# Tuning a minibinder against a UPF0342 protein

A single phenylalanine, the only one in the chain, sits among the methionines and glutamines of a mostly helical site on our target, the UPF0342 protein HMPREF3187_01241 from Lactobacillales. Facing it is a 69-residue minibinder with two helices.

Target sequence: MVNIYDTINELERNVRDLEAYNDLNQAMDAVLKNEEARQIYIEFRNYQLALQSKMMVGQEPSEDDMKKAQEMQESLGENELLSDLMKKEQALNKYVEDVNQAIMRPIREIYNKANQKMDVKED

Starting binder: SNKSREELEAEYAQYEAYLERLERNLPRLLAKYRRRGASEETLKYLVILYGIQMNYAKTKMAEILAEMA

Predicted complex (target, then binder):
């Protein structure tokens, strides 16, 4: 008999032991300790939040929003600590996506089979 | 934060829907901008902007999952 909660607890422990998790944690500490990197990171997070507030309600980005996106990307790329942080974040996010897909794939297979047999819209 | 599990699940679903919408809309918006004669520089900025938001949504989803644990 499978106990899914034992598996979930083991997964959490394994995530905490991931090199990608420890790398991101260390990269974040380095950014927060460096005044220049910290200030750029704060500006970037504020930009992300403001942009999300507009786009989640369906507003299109303005021309200024698009120019700012390029400016922020350049600032992140030119700073070695921030460039490293972004790479580590992407690596960890990949693991999170893989875990989520592993959970959802068998569930989607059940409903895809039902949809095909009932001639309903495919997804 | 002392959000309930139900609040965290709702927030996760909100960002998941947002991420899906961003992924679906970017190619359509690029095609629209191309048809209207947008410069390659403008198209590049749009891709960068959407990439920033898709990464933001993914990070928020990861943060919410960690908080539910």
């Amino acid at each position: 008999m499978v106990n899914i909660y034992d598996t979930i607890n083991e997964l959490e422990r394994n995530v905490r032991d991931l090199e990608a998790y420890n790398d991101l944690n260390q990269a974040m500490d380095a950014v927060l300790k460096n005044e220049e990197a910290r200030q750029i990171y704060i500006e970037f997070r504020n930009y992300q939040l403001a942009l999300q507030s507009k786009m989640m309600v369906g507003q299109e980005p303005s021309e200024d929003d698009m120019k700012k996106a390029q400016e922020m990307q350049e600032s992140l790329g030119e700073n070695e600590l921030l460039s490293d942080l972004m790479k580590k974040e992407q690596a960890l996010n990949k693991y999170v996506e893989d875990v989520n897909q592993a959970i959802m794939r068998p569930i989607r297979e059940i409903y895809n089979k039902a949809n095909q047999k009932m001639d309903v819209k495919e997804d | 934060s002392n959000k309930s599990r139900e609040e965290l699940e709702a927030e996760y679903a909100q960002y998941e829907a947002y991420l899906e919408r961003l992924e679906r809309n970017l190619p359509r918006l690029l095609a629209k901008y191309r048809r209207r004669g947008a410069s390659e520089e403008t198209l590049k900025y749009l891709v960068i902007l959407y990439g920033i938001q898709m990464n933001y949504a993914k990070t928020k989803m990861a943060e919410i999952l960690a908080e539910m644990a």

A script picks the changes, and each candidate is built from and compared with the best design so far, the incumbent. Every structure and binding verdict here comes from computation, with no experiment behind it.

1. Is binding diminished in the candidate carrying K44Y and T59Y? No, it is predicted to be about the same, so the starting design stays. Binder position 44 loses a faint touch on target Q70, while position 59 trades a hydrogen bond to target N93 for packing against R45. Elsewhere, new hydrogen bonds reach target R45 and Q48, but a bond to Q52 and a contact with V96 disappear. The gains and losses may simply cancel.

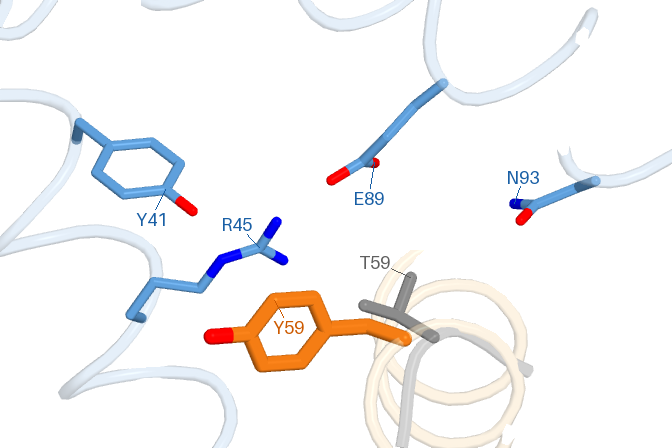
T59Y beside target Y41, R45, E89 and N93, with the old side chain gray, the new one orange and target residues blue. Throughout, dashed lines are the polar contacts of just the one model drawn; the text goes by what most predictions agree on, which may be fewer bonds.

2. What do L29M and I52F do to complex formation? They are predicted to favour it, and this candidate becomes the incumbent. Binder F52 keeps isoleucine's contacts with target F44, Y47 and A69, reaches M72, Q73 and L76, and hydrogen-bonds through its backbone to Q48. The larger ring plausibly fills this mostly nonpolar pocket better. However, binder M29 and R36 also gain packing and a salt bridge, respectively, with target E60, so neither change earns sole credit.

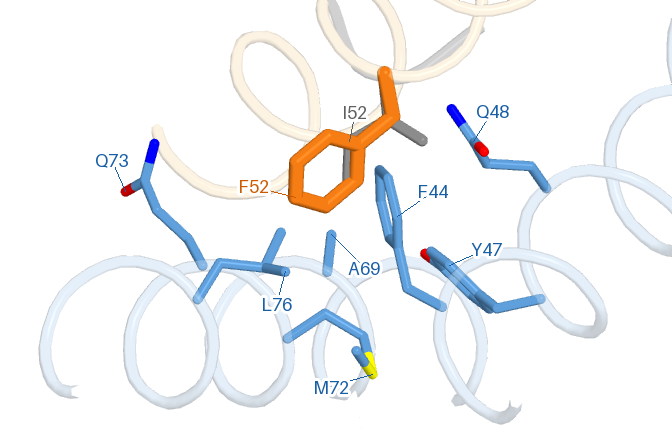
I52F among target F44, Y47, M72 and L76.

3. How does the candidate with R36I and K44G fare against the incumbent? About equally in the model, and neither change is kept. Binder position 36 gives up its salt bridge to target E60, position 44 stops grazing target Q70, and binder Q53 gains a hydrogen bond to target Q48. That particular salt bridge looks dispensable.

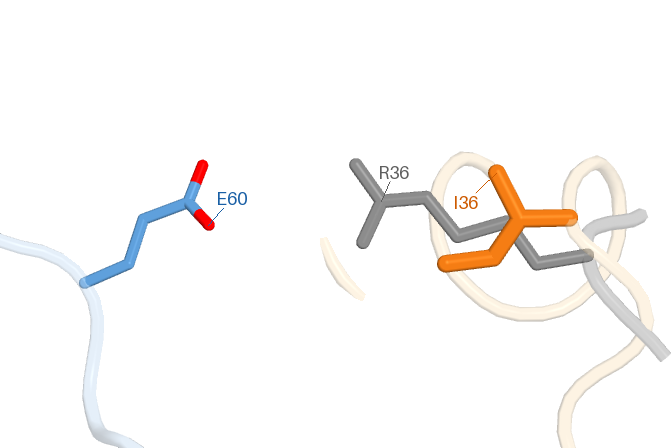
R36I and target E60.

4. Do K32R and L49D make this a weaker binder? Yes, it is predicted to be far weaker, and both are dropped. Binder L49 nestles against target L51, M55, P61, D65 and M66. With aspartate there, the binder sits differently: D49 bonds to target Q48, and position 32 switches its salt bridge from target E60 to E63. The cost of burying a charge in a greasy patch is a likely cause, though this pair cannot establish it.

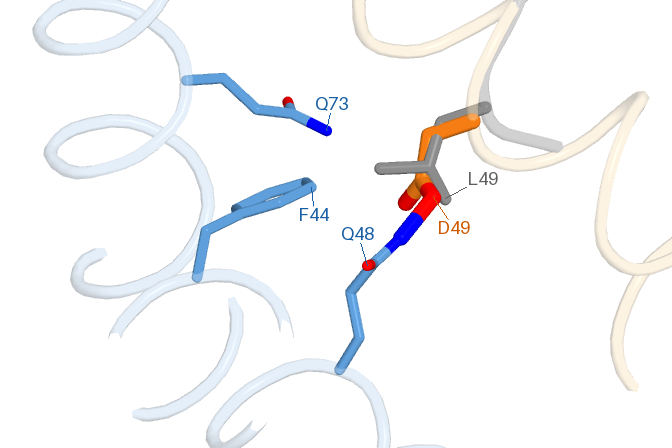
L49D near target F44, Q48 and Q73, with the old binder laid onto the new pose.

5. If we order the F52Y candidate, should we expect better or worse binding? Worse; predicted binding drops, so binder F52 stays. Tyrosine still packs against target F44, Y47 and L76 and adds a hydrogen bond to the backbone of Q73, but loses packing with A69, M72 and Q73. Accommodating the hydroxyl seems to cost more than the new bond repays.

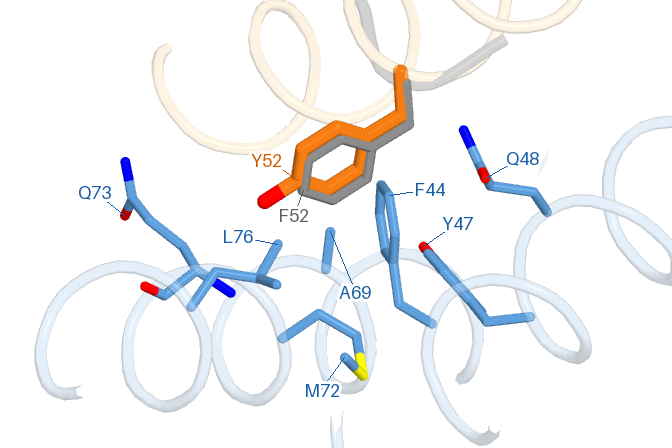
F52Y with target F44, A69, M72, Q73 and L76.

6. Should the Y18M candidate bind worse than the incumbent? Yes, it is expected to, and it is set aside. The binder's Y18 ring rests on target M55 and M56, whereas methionine meets Q52 instead. Other contacts go too, including that between binder L49 and target M55. A broad, rigid ring may organise this patch better than a flexible chain.

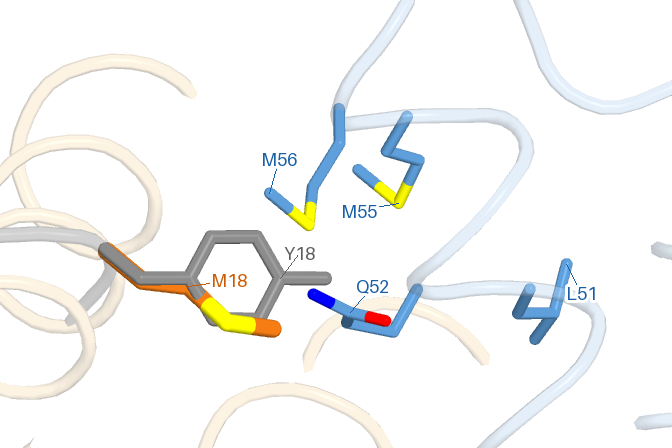
Y18M beside target L51, Q52, M55 and M56.

7. Does Y56F diminish binding? No, predicted binding is enhanced, giving a new incumbent. Without its hydroxyl, binder residue 56 loses a hydrogen bond to target Q52, but it keeps its packing and adds target L49. Binder Y15 now bonds to Q52, and binder Q53 gains a bond to target Q48, although the binder's R36 salt bridge lapses. The hydroxyl is perhaps expendable because another residue can satisfy its partner.

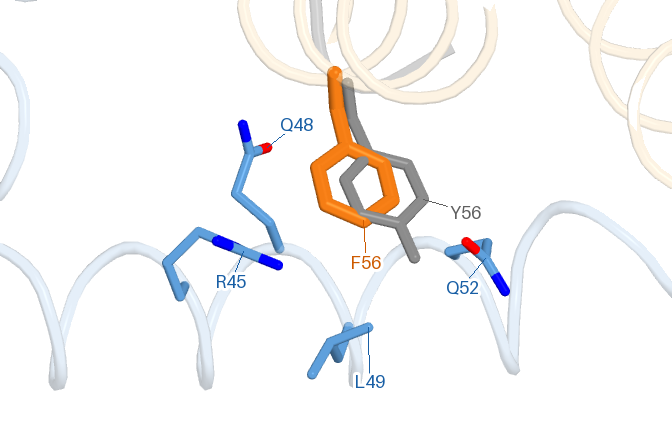
Y56F with target R45, Q48, L49 and Q52.

8. What effect does K32R alone have on complex formation? It is predicted to have essentially none, so lysine remains. Both positive side chains form a salt bridge with target E60. This tolerance points to L49D as the likelier culprit in candidate 4.

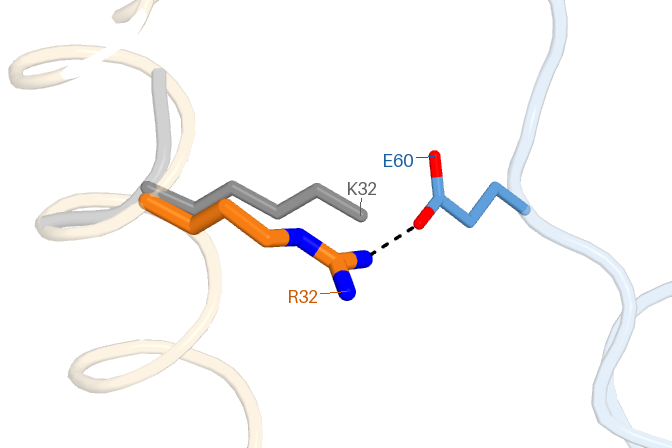
K32R and target E60.

9. How does a candidate with Y18F and A69L compare with the incumbent? It fares worse in the prediction and is not kept. Binder F18 still lies against target M55 and M56, and the new terminal leucine only brushes target I8 and E12. Meanwhile, binder Y15 and Q53 each lose a hydrogen bond to target Q52. Those losses may explain the decline, but cannot be pinned on either change.

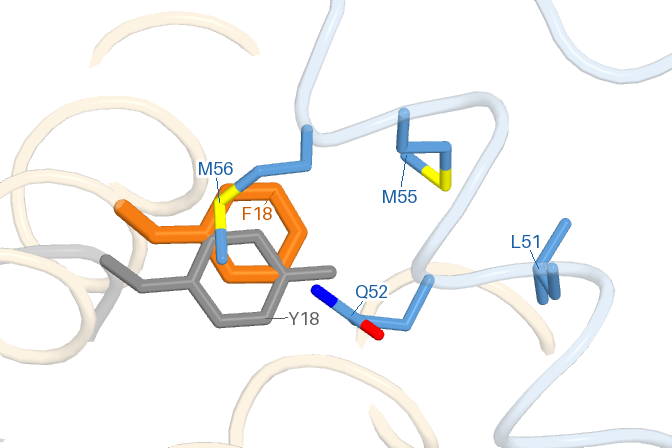
Y18F beside target L51, Q52, M55 and M56.

10. Does L49F make the binder weaker? Yes, much weaker by prediction, so leucine stays. The ring retains target L51, M55, P61 and D65 but loses M66. Binder T42 also leaves M66, and binder Q53 sheds a bond to target Q48 and packing with Q52. Being hydrophobic is evidently not enough here, and the extra bulk may disturb the surrounding fit.

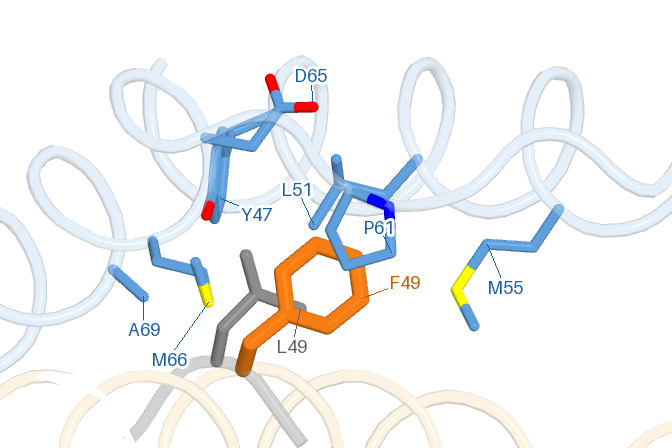
L49F among target L51, M55, P61 and M66.

11. Would Q53F be a better or worse candidate to order? Far worse; predicted binding falls sharply, and the incumbent stands. Binder Q53 hydrogen-bonds to target Q48 and to the backbone of both Q48 and Q52, while packing against L51 and Q52. With phenylalanine, the model finds no reliable placement for the binder, leaving no new contacts to interpret. The ring cannot supply those bonds and may also be too large.

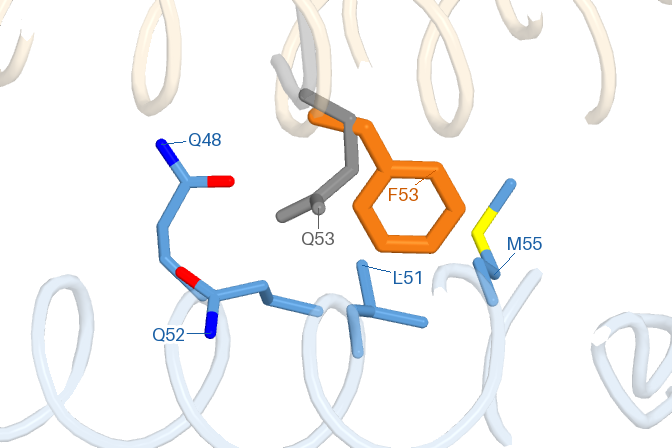
Q53F laid onto the earlier design's pose, near target Q48, L51, Q52 and M55.

12. Should the Q53S candidate bind worse than the incumbent? Yes, it is computed to bind worse, so glutamine is retained. Serine merely grazes target L51 and M55 and makes none of glutamine's hydrogen bonds. Contacts gained elsewhere with target M56, E60 and Q48 come with losses at K67 and Q70. Serine is polar, but probably too short for the job.

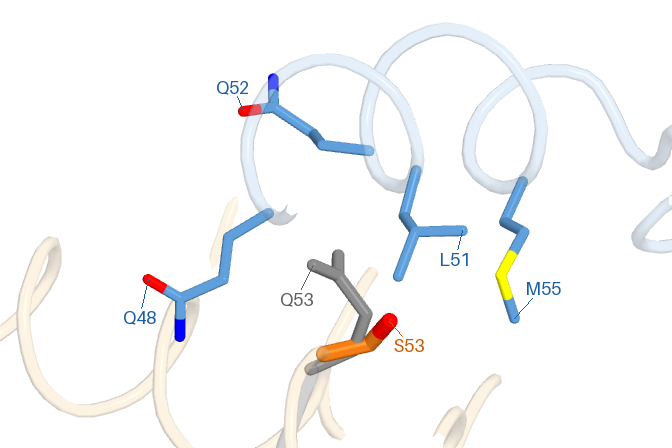
Q53S with target Q48, L51, Q52 and M55.

13. Is binding diminished by K32Y with A62I? Yes, predicted binding is greatly diminished, and both are discarded. The binder adopts another pose, with position 32 exchanging its salt bridge to target E60 for packing against M66 and K67. Binder position 62 leaves target V96 and scarcely reaches I103. The lost charge, the added bulk or both could be responsible.

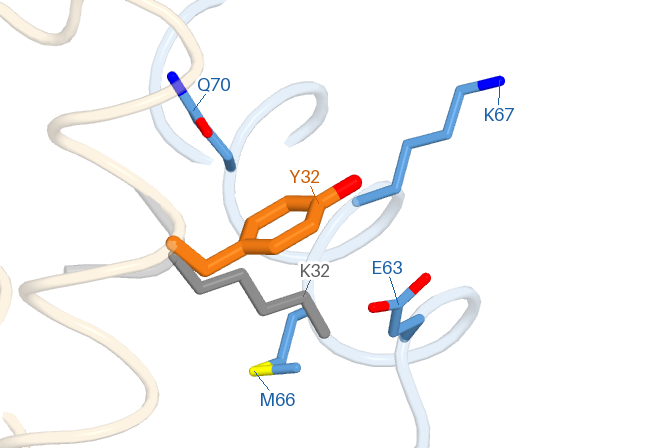
K32Y near target E63, M66, K67 and Q70, with the old binder laid onto the new pose.

14. How do Y45Q and N55H affect complex formation? It is predicted to be favoured, and both enter the incumbent. Binder Q45 gives up target K67 but keeps M66 and Q70, adding a hydrogen bond to the latter. Where binder N55 only skims target Q90 and N93, histidine packs against M86, E89 and Q90 and bonds to E89. Each combines packing with a polar partner, so either could drive the gain.

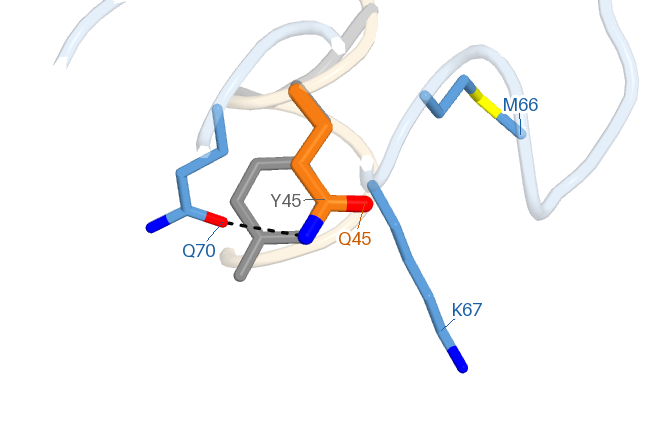
Y45Q beside target M66, K67 and Q70.

15. How does the candidate with M29N and Q53Y fare? Far worse than the incumbent in the model, so it goes no further. Binder position 29 loses target E60. Tyrosine at 53 packs against target L51 and M55 but forfeits the hydrogen bonds to Q48, and binder L49 loses target M55 and D65. This fits the other replacements of Q53, although M29N may contribute.

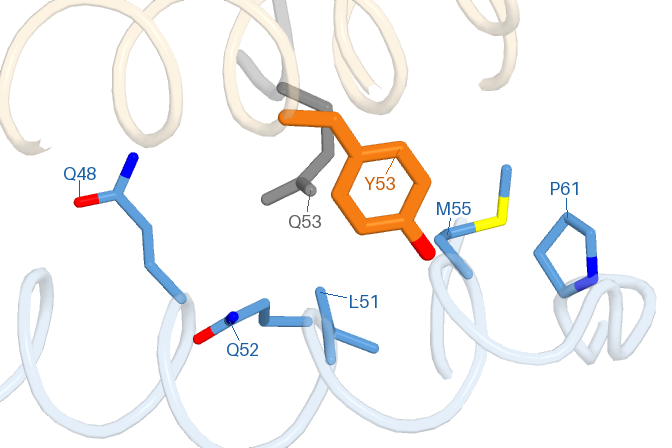
Q53Y among target Q48, L51, Q52, M55 and P61.

16. Do L49M and F52M weaken the binder? Yes, it is predicted to be weaker, and neither is adopted. Methionine at binder position 49 touches the same target residues as leucine. At 52, it keeps target F44, A69, M72 and Q73 but loses L76 and the backbone-mediated bond to Q48. Suspicion falls on the missing ring, though the changes are not tested separately.

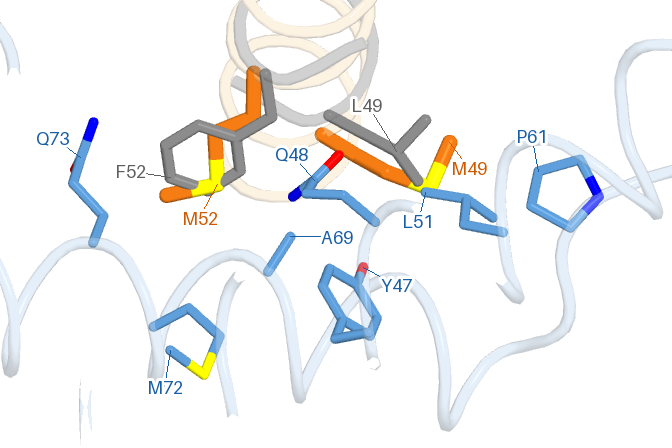
L49M and F52M with target Q48, L51, P61, A69 and M72.

17. Would ordering L65F get us better or worse binding? Neither; predicted binding is about the same, and the incumbent holds. Binder L65 hardly meets target V96, while phenylalanine packs against V96, V99 and I103. The contacts do not explain why this extra nonpolar packing brings no benefit.

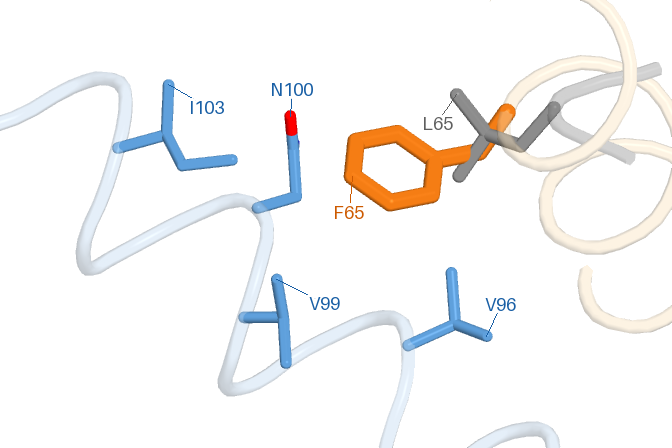
L65F beside target V96, V99, N100 and I103.

18. Should the R21M candidate bind worse than the incumbent? No, it is expected to bind about as well, and arginine stays. Binder R21 donates hydrogen bonds to the backbone of target M55 and M56, whereas methionine just brushes M55. Those bonds may be worth little because water can offer similar ones.

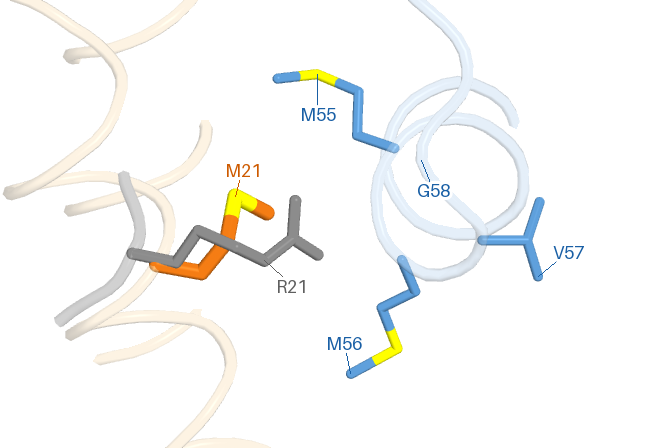
R21M near target M55, M56, V57 and G58.

19. Is binding diminished in the L65M candidate? No, it is modelled as about equal, and the change is not carried forward. Methionine turns leucine's glancing contact with target V96 into packing against V96 and N100. As with phenylalanine, more contact at this end of the binder yields no clear return.

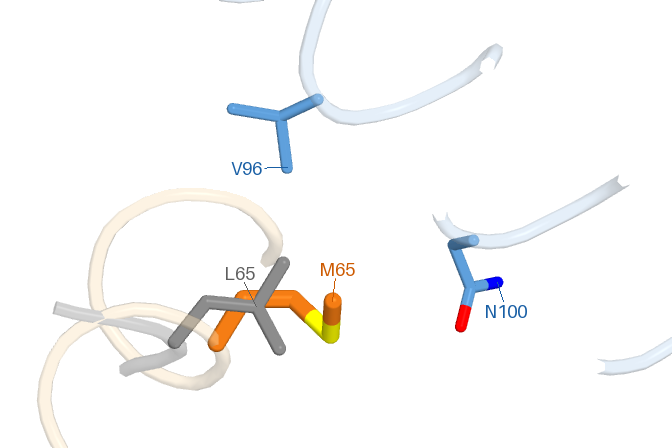
L65M with target V96 and N100.

The best design overall is candidate 14, which carries L29M, Y45Q, I52F, N55H and Y56F. It is predicted to bind far better than the starting design, and its interface is modelled with confidence.

Final binder: SNKSREELEAEYAQYEAYLERLERNLPRMLAKYRRRGASEETLKQLVILYGFQMHFAKTKMAEILAEMA

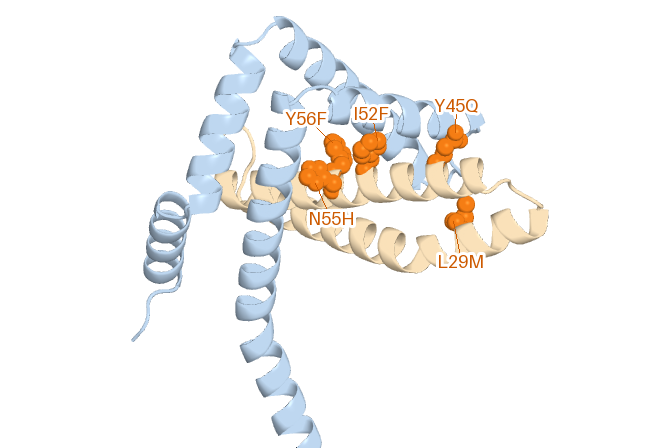
The final complex, with the target pale blue, the binder pale orange and side chains that differ from the start as orange spheres.

So what does this target want? The predictions favour a closely fitted core on the binder's second helix. Leucine at 49 suits the patch around target L51, M55 and M66, phenylalanine at 52 suits the pocket lined by target F44, M72 and L76, and glutamine at 53 has the reach and polarity to hydrogen-bond to target Q48.

Around that core, they favour phenylalanine over tyrosine at binder position 56, tyrosine at 18 against the target's paired methionines, and binder Q45 and H55, tested only together, facing target Q70 and E89. Either lysine or arginine serves at binder position 32, opposite target E60. The polar contacts of binder R21 and R36 appear optional, and extra packing at 65 adds little.

The predictions argue against a negative charge or an aromatic ring at binder position 49, a hydroxyl on the ring at 52, and aromatic or short side chains at 53. They also disfavour methionines at 49 and 52 together, and K32Y combined with A62I.